Biochemist: The target is CLUMA_CG000082, isoform A, from Chironomidae, possibly just one domain of it: MNSEEEVPFWIPFHGEIIPKNTVKGGKENNQKLYIGRSHHHGSLTPGKVLESERNCIIPWGTISNVKEDFEILICSTNYNWVAAENGSVPINAFPAGHSEQGETLFIGRVFHEGSLIVGKIQQSHRVCYIPHNDEELNFCKYEVLVV

The starting design is a 94-residue minibinder: QRRLSPDFDEDERELLRQMAEAEEEFRAYLRDNAEAIRANPSILSAAIWGLIDKQQTLIRDFYEKNGIEIPKGFFAEQFRPLMEALKRLRRAHQ

Predicted starting complex, target first:
Amino acid sequence: MNSEEEVPFWIPFHGEIIPKNTVKGGKENNQKLYIGRSHHHGSLTPGKVLESERNCIIPWGTISNVKEDFEILICSTNYNWVAAENGSVPINAFPAGHSEQGETLFIGRVFHEGSLIVGKIQQSHRVCYIPHNDEELNFCKYEVLVV
Amino acid sequence: QRRLSPDFDEDERELLRQMAEAEEEFRAYLRDNAEAIRANPSILSAAIWGLIDKQQTLIRDFYEKNGIEIPKGFFAEQFRPLMEALKRLRRAHQ
């Protein structure tokens, strides 16, 4: 299939059927995680979408934030995950949104305690943040979604 | 029988205005952040994707509001110059 005809995009998701080509971002507790993003206190912050609960959880303000209004990422073209650290992202990193101060946020994921968990990379903070067990954890080594 | 929304012409004019505004904001961002972009080219790549994201959302909202299906391949053609710019940027920094 020629992937040049499609561009990655975000759509609102309300817990219906998971659309075709929804990007799989990881796995936690034997369920798939998709990639979401939601507005939160002036930010547009990416996080994990739980296959079973059909909600989005974003890392912001030291905690995990459960969001019922969110978008999911659709991509029918090739994408990949590239290891990075200390806030760095490769040139082809795919952005999800911005911090409340306007800094671009990239999509990251971290392998942690047997799970592969989607979160946000904030370059000025030099970490990837992930939502885990009601907290916002940070890691200096992570993978970056590239397109 | 296919019928356009009563507000189609007004919605189309508004779409074109919003698309132009997004492009101007993008150009202003590039001017205002030239030093930061030089220091970190991923900022430019992200800005290009940001323009694509914003304009794609505007177009999808317009088509949805007016009950019109988006033609297959529309976005690939619409954003071809920006996608080519992303490819050039990637090659220059390999």

Where do they meet?

Structural biologist: On the target's strands and loops, around Val7 to Pro12, Ile91 to Pro95, Phe106 and Val147. The binder's helix 2 supplies most contacts, including Trp49 against Pro8, Phe94, Pro95 and Val147, and helix 3 adds others. All structures and interface effects here are computed, not measured. Each trial makes substitutions in the parent, the best binder so far.

Biochemist: The first trial has Pro41 to Tyr, Gln56 to Glu and Gly73 to Glu. Binding up, down or flat?

Structural biologist: Far down, by prediction, with no reliable placement of the binder. Gln56 in helix 2 hydrogen-bonds to the target's Pro8 backbone and rests against Phe9. Glutamate cannot donate that bond, a possible cause, though the other substitutions may contribute.

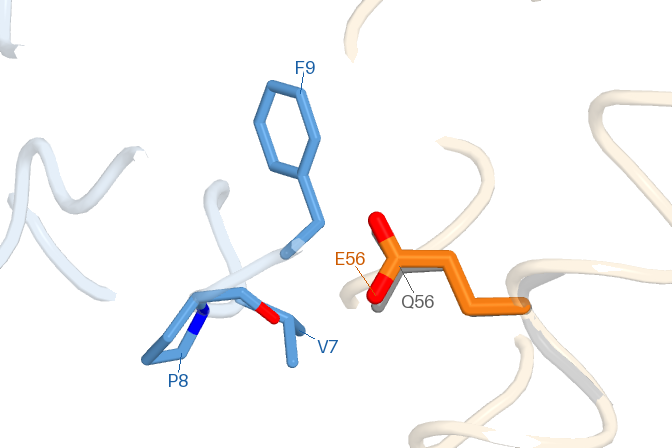
Gln56 to Glu, overlaid on the parent's pose near Val7, Pro8 and Phe9, with the old side chain gray, the new orange and target residues blue. Here and below, any dashes link polar atoms that lie close in one sampled model; some don't hold up in repeat predictions, and the text doesn't count them.

Biochemist: What's the outcome of Ser45 to Asn with Ala46 to Ile?

Structural biologist: A predicted improvement, so this becomes the parent. Both sit in helix 2. Asn45 keeps serine's hydrogen bond to the target's Ile91 backbone and adds one to Ala93's. Ile46 trades Pro95 for Thr104 while keeping Phe106. The binder's Arg60 also moves from Phe9 to Pro12 and the Trp10 backbone. Longer reach plausibly helps both substituted positions, but I can't divide the credit.

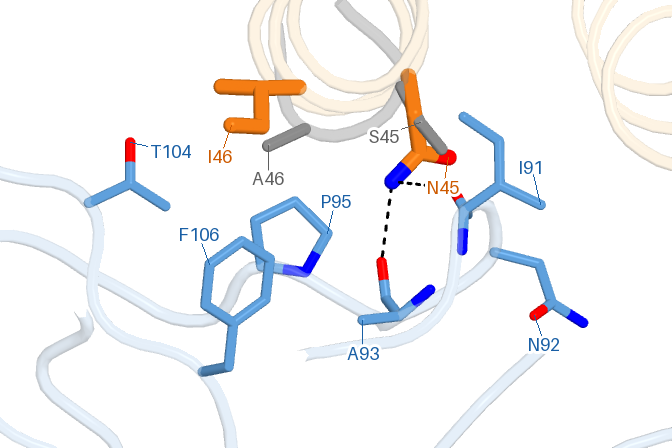
Ser45 to Asn and Ala46 to Ile, near the target's Ile91, Ala93, Thr104 and Phe106.

Biochemist: With Glu64 to Asp, Phe79 to Trp and Arg90 to Ala, does the binder hold differently?

Structural biologist: Yes, it is predicted to lose hold. Asp64 gives up a faint contact with the target's Pro12, Trp79 leans more fully on Val7, and Ala90 still meets Asn92. The contacts don't explain the decline.

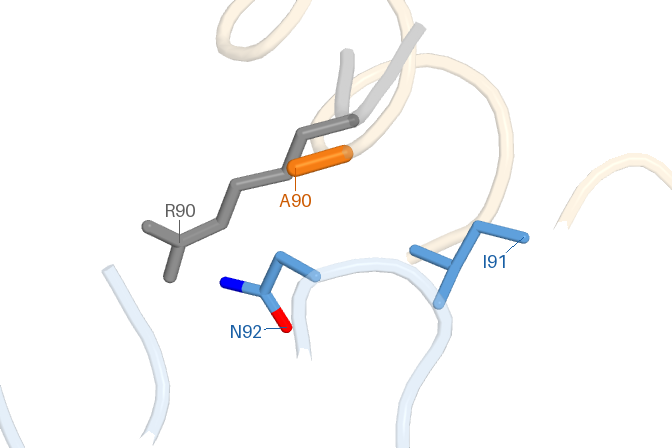
Arg90 to Ala, beside the target's Ile91 and Asn92.

Biochemist: Binding after Ile46 to Lys, Lys87 to Leu and Arg90 to Leu?

Structural biologist: Sharply down in the prediction. Lys46 still reaches the target's Thr104 and Phe106, but puts a charge on a largely nonpolar patch, which probably costs. Leu87 loses a salt bridge to Glu5, Leu90 stays against Asn92, and the binder's Arg60 leaves Trp10, Pro12 and its salt-bridge partner Glu71.

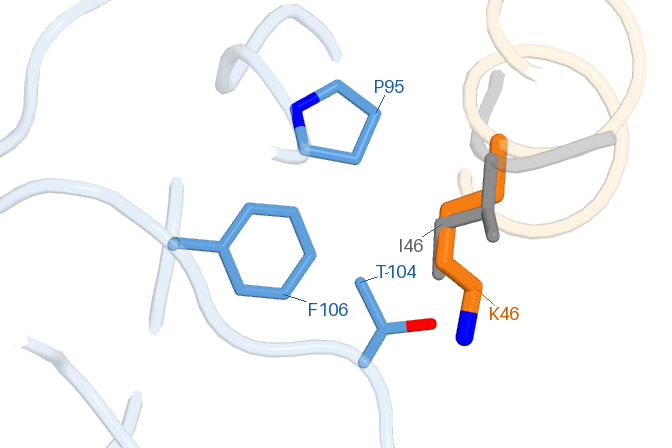
Ile46 to Lys, near the target's Pro95, Thr104 and Phe106.

Biochemist: What comes of Ile52 to Ala, Asp53 to Met and Glu77 to Met?

Structural biologist: A reduction in computed binding. Met53 in helix 2 exchanges a salt bridge with the target's Arg37 for nonpolar contact with Pro8 and Phe94, perhaps a poor trade so near a charge. Ala52 loses a light touch on Val7, position 77 stays off the interface, and the binder's Arg60 again slips toward Phe9.

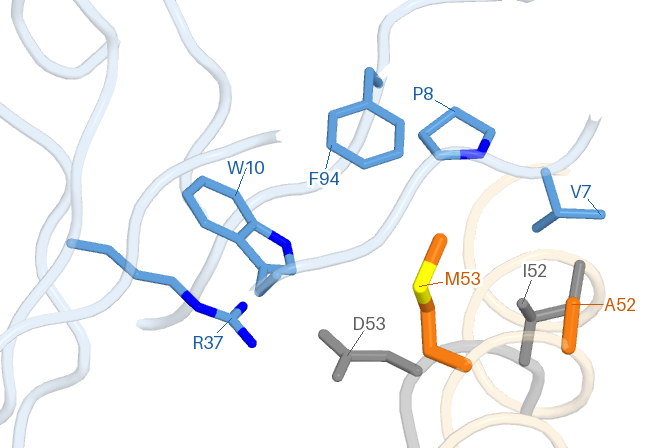
Asp53 to Met and Ile52 to Ala, near the target's Val7, Pro8, Arg37 and Phe94.

Biochemist: Do Ser42 to Asn, Ile46 to Phe and Arg90 to Ile change the hold?

Structural biologist: Yes, the predicted hold is much weaker. Asn42 makes fuller contact with the target's Ile91 and Ile90 still meets Asn92, but Phe46 keeps Phe106 without Thr104. A rigid ring may fit poorly where branched isoleucine touches both.

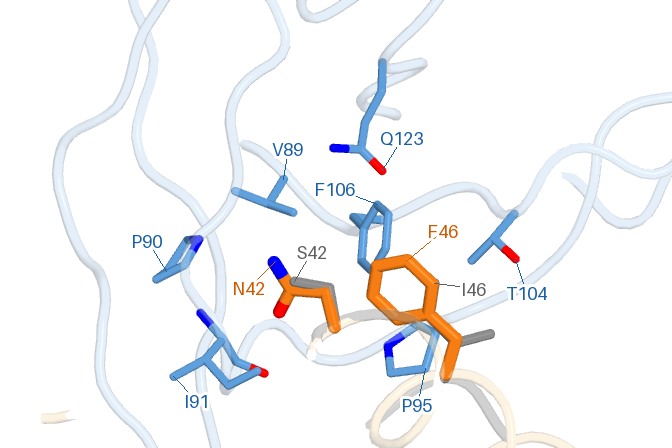
Ile46 to Phe and Ser42 to Asn, near the target's Ile91, Thr104 and Phe106.

Biochemist: Pro41 to Arg and Leu89 to Ala: up, down or flat?

Structural biologist: Predicted down. Position 41 only grazes the target's Ile91 either way, while Ala89 in helix 3 falls short of it, probably removing useful nonpolar cover. The binder's Asn45 also loses its bond to Ala93, and Trp49 its contact with Val7.

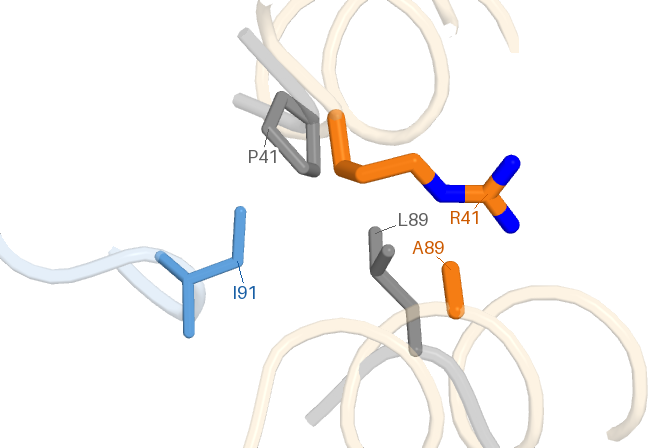
Pro41 to Arg and Leu89 to Ala, around the target's Ile91.

Biochemist: What's the outcome of Phe75 to Ile and Lys87 to Glu?

Structural biologist: No meaningful shift is predicted, so the parent stays. Phe75 lies against the target's Val7 and Phe9, whereas isoleucine just brushes Val7. Glu87 drops the Glu5 salt bridge. However, the binder repositions, with its Arg60 pairing with Glu6 and its Phe79 meeting Val7, which may compensate.

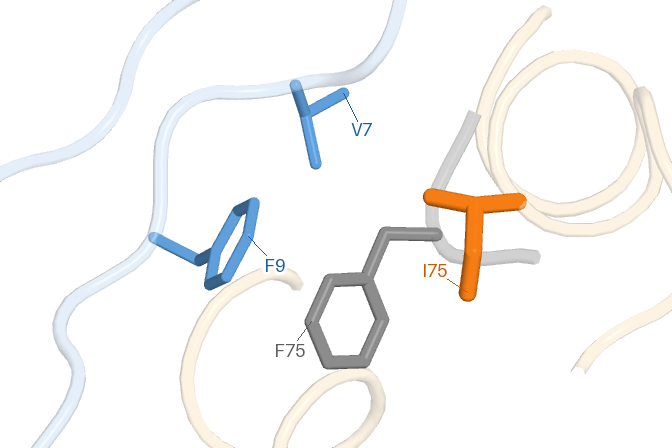
Phe75 to Ile, beside the target's Val7 and Phe9.

Biochemist: If we swap in Asp53 to Leu and Met83 to Trp, is the hold different?

Structural biologist: Yes, weaker in the model. Leu53 gives up the target's Arg37 for only glancing contacts. Trp83 in helix 3 adds Val147 to methionine's contact with Val7, but the binder shifts and its Trp49 loses Val7. Added bulk may displace its neighbours.

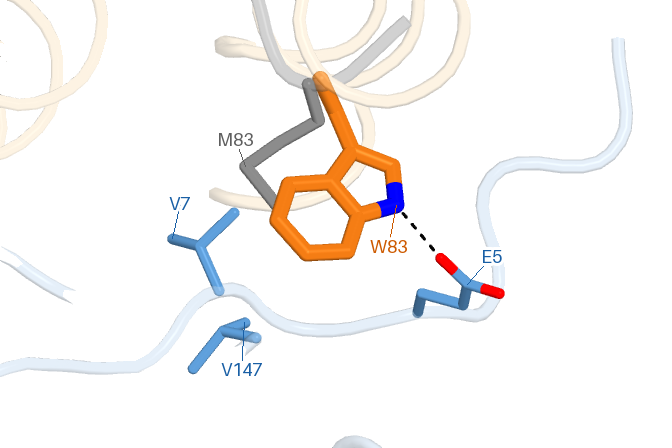
Met83 to Trp, near the target's Glu5, Val7 and Val147.

Biochemist: Binding after Asn45 to Tyr, Arg60 to Lys and Arg80 to Gly?

Structural biologist: Down, as computed. Tyr45 lies against the target's Ile91 and Asn92 and bonds to the Val147 backbone, but forfeits asparagine's backbone bonds, which may matter more. Lys60 keeps Trp10 and Glu71 while losing Pro12. Position 80 has no lasting contact, though glycine could loosen helix 3.

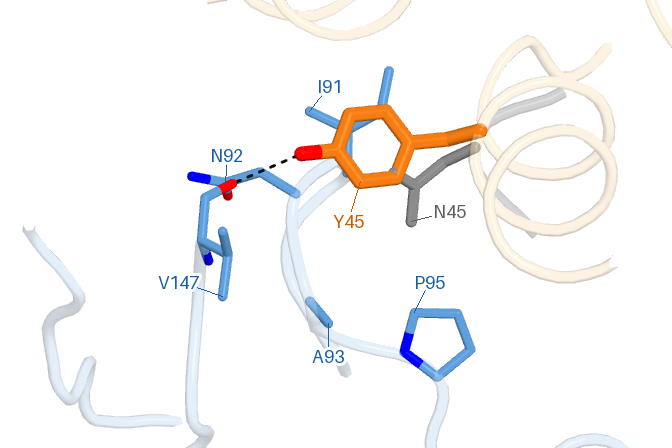
Asn45 to Tyr, near the target's Ile91, Asn92, Ala93 and Val147.

Biochemist: What results from Asp53 to Gln, Ile68 to Leu and Phe75 to Tyr?

Structural biologist: An improvement in predicted binding, and all three carry forward. Gln53 replaces the salt bridge to the target's Arg37 with a hydrogen bond to the Pro95 backbone. Tyr75 keeps Val7 and Phe9, Leu68 sits in a loop off the interface, and the binder's Arg90 gains Ile91. No substitution is isolated, but position 53 seems to need polarity more than charge.

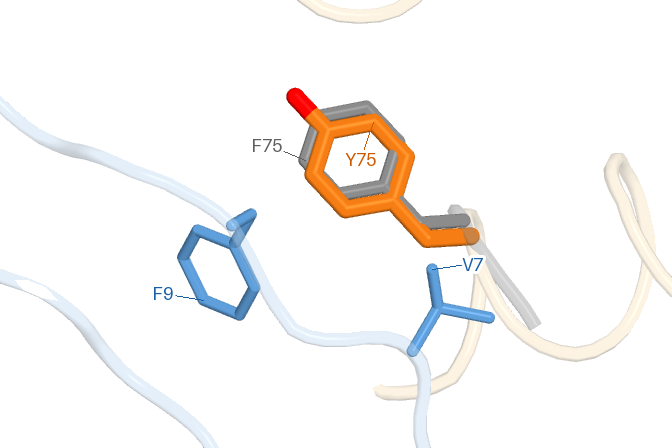
Phe75 to Tyr, beside the target's Val7 and Phe9.

Biochemist: Does the hold change with Ile46 to Phe and Arg90 to Ser?

Structural biologist: Yes, the model has it losing a great deal. Phe46 again misses the target's Thr104, and little Ser90 hardly reaches Ile91 and Asn92. I suspect the ring, although both Phe46 variants also remove Arg90.

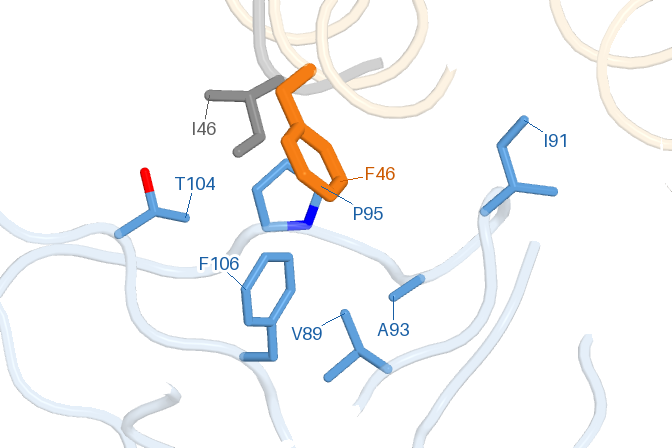
Ile46 to Phe, near the target's Pro95, Thr104 and Phe106.

Biochemist: Arg60 to Phe, Met83 to Tyr and His93 to Tyr: which way does binding go?

Structural biologist: Down, the prediction says. Phe60 rests against the target's Ile11 and Pro12, but can neither bond to the Trp10 backbone nor pair with Glu71, a likely cost. Tyr83 adds Val147 and Tyr93 keeps Ile91, while the binder's Arg90 loses Ile91.

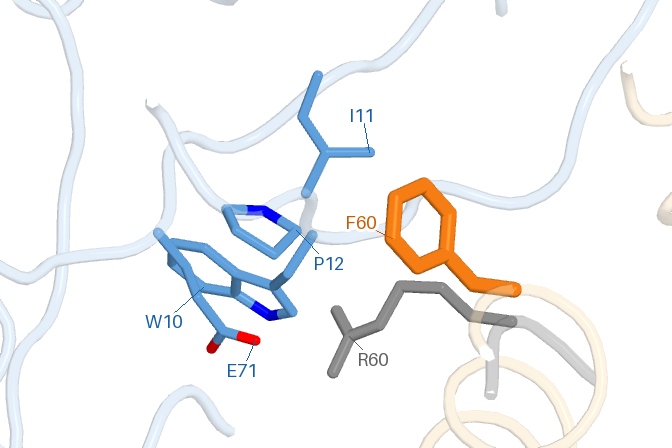
Arg60 to Phe, near the target's Trp10, Ile11, Pro12 and Glu71.

Biochemist: What's the outcome of Asn45 to Ser, Arg60 to Glu and Lys72 to Leu?

Structural biologist: A predicted reduction. Ser45 loses the bond to the target's Ala93. Glu60 merely skims Phe9 and Trp10, and its charge should repel Glu71. Leu72, in a loop, removes a like charge near Lys20 and touches Glu4, apparently too little to compensate.

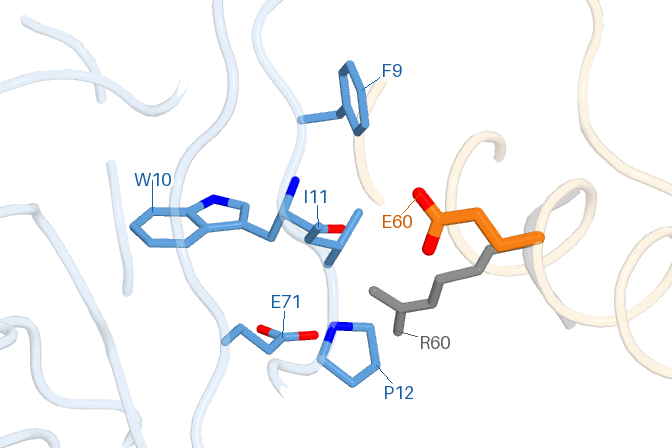
Arg60 to Glu, near the target's Phe9, Trp10, Pro12 and Glu71.

Biochemist: With Gln56 to Phe, Leu89 to Met and His93 to Ile, does it hold differently?

Structural biologist: Yes, far less well in the prediction. Met89 and Ile93 both preserve contact with the target's Ile91, so suspicion falls on Phe56. It meets Phe9 but cannot hydrogen-bond to the Pro8 backbone, and the binder's Tyr75 loses Phe9.

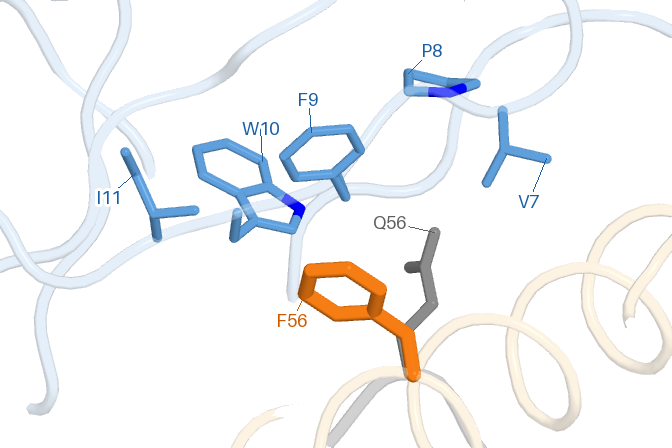
Gln56 to Phe, beside the target's Pro8 and Phe9.

Biochemist: Binding after Glu14 to Ala and Ser42 to Gly?

Structural biologist: Predicted flat, leaving the parent in place. Position 14 in helix 1 is off the interface, and position 42 only brushes the target's Ile91 before and after, so little seems at stake.

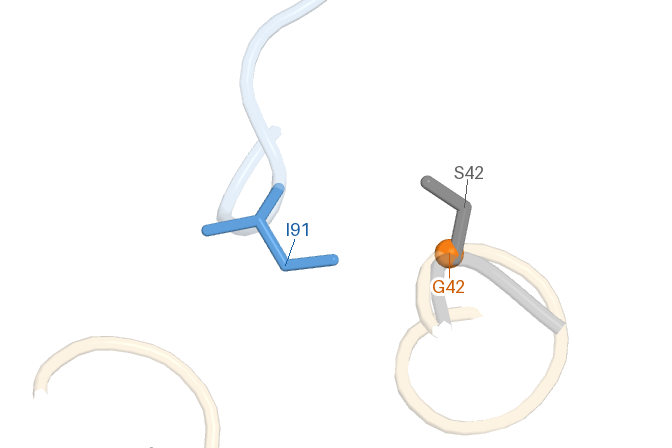
Ser42 to Gly, beside the target's Ile91.

Biochemist: What follows from Lys72 to Ile and Glu84 to Ser?

Structural biologist: No real shift in computed binding, and neither is kept. Ile72 removes the positive charge near the target's Lys20, but neither new residue makes a lasting contact. That repulsion is probably minor.

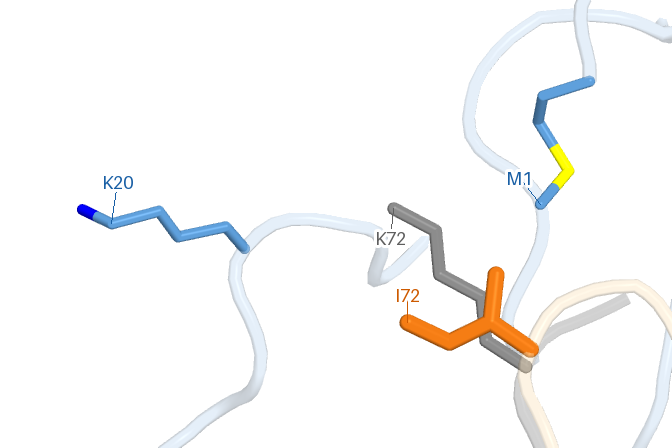
Lys72 to Ile, near the target's Met1 and Lys20.

Biochemist: Do Gln56 to Tyr and Ala76 to Met alter the hold?

Structural biologist: Yes, a large loss is predicted. Tyr56 touches the target's Phe9 and Ile11, and Met76 reaches Glu4 and Glu5, but the Pro8 backbone bond disappears. The binder's Gln53 also loses Pro95, and its Arg60 loses Glu71. Extra contact apparently cannot replace these polar links.

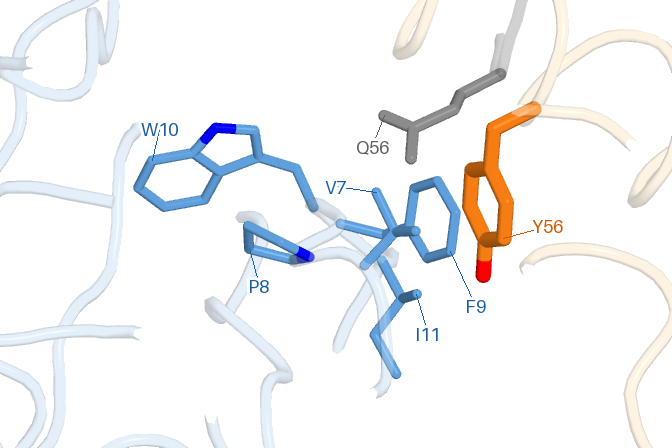
Gln56 to Tyr, near the target's Pro8, Phe9 and Ile11.

Biochemist: Which design is best overall?

Structural biologist: The one carrying Ser45 to Asn, Ala46 to Ile, Asp53 to Gln, Ile68 to Leu and Phe75 to Tyr. It has a confidently modelled interface and is predicted to bind far better than the start: QRRLSPDFDEDERELLRQMAEAEEEFRAYLRDNAEAIRANPSILNIAIWGLIQKQQTLIRDFYEKNGLEIPKGFYAEQFRPLMEALKRLRRAHQ

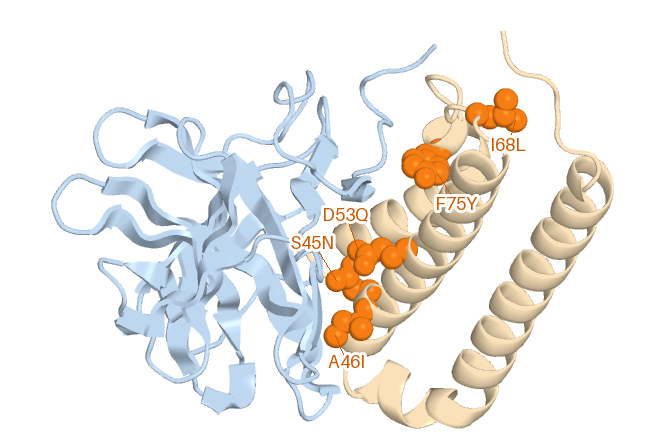
The final complex, with the target pale blue, the binder pale orange and side chains differing from the start as orange spheres.

Biochemist: So what does this target want from a binder?

Structural biologist: The predictions favor a helix that offers hydrogen bonds to the target's backbone: Asn45 to Ile91 and Ala93, Gln53 to Pro95, Gln56 to Pro8, and Arg60 to Trp10, with a salt bridge to Glu71 as well. Among those they favor nonpolar contacts, with branched Ile46 against Thr104 and Phe106, and Trp49, never varied, spanning Val7, Pro8, Phe94, Pro95 and Val147. From helix 3, Tyr75 and Met83 cover the target's Val7, while Leu89, Arg90 and His93 gather around Ile91.

They disfavor lysine or phenylalanine at binder position 46, nonpolar residues at 53, an acid or ring at 56 or 60, rings at 45 or 83, and shortening 89 or 90. Positions 14, 42, 72 and 84 look more tolerant. Since substitutions always come in groups, each preference remains an inference.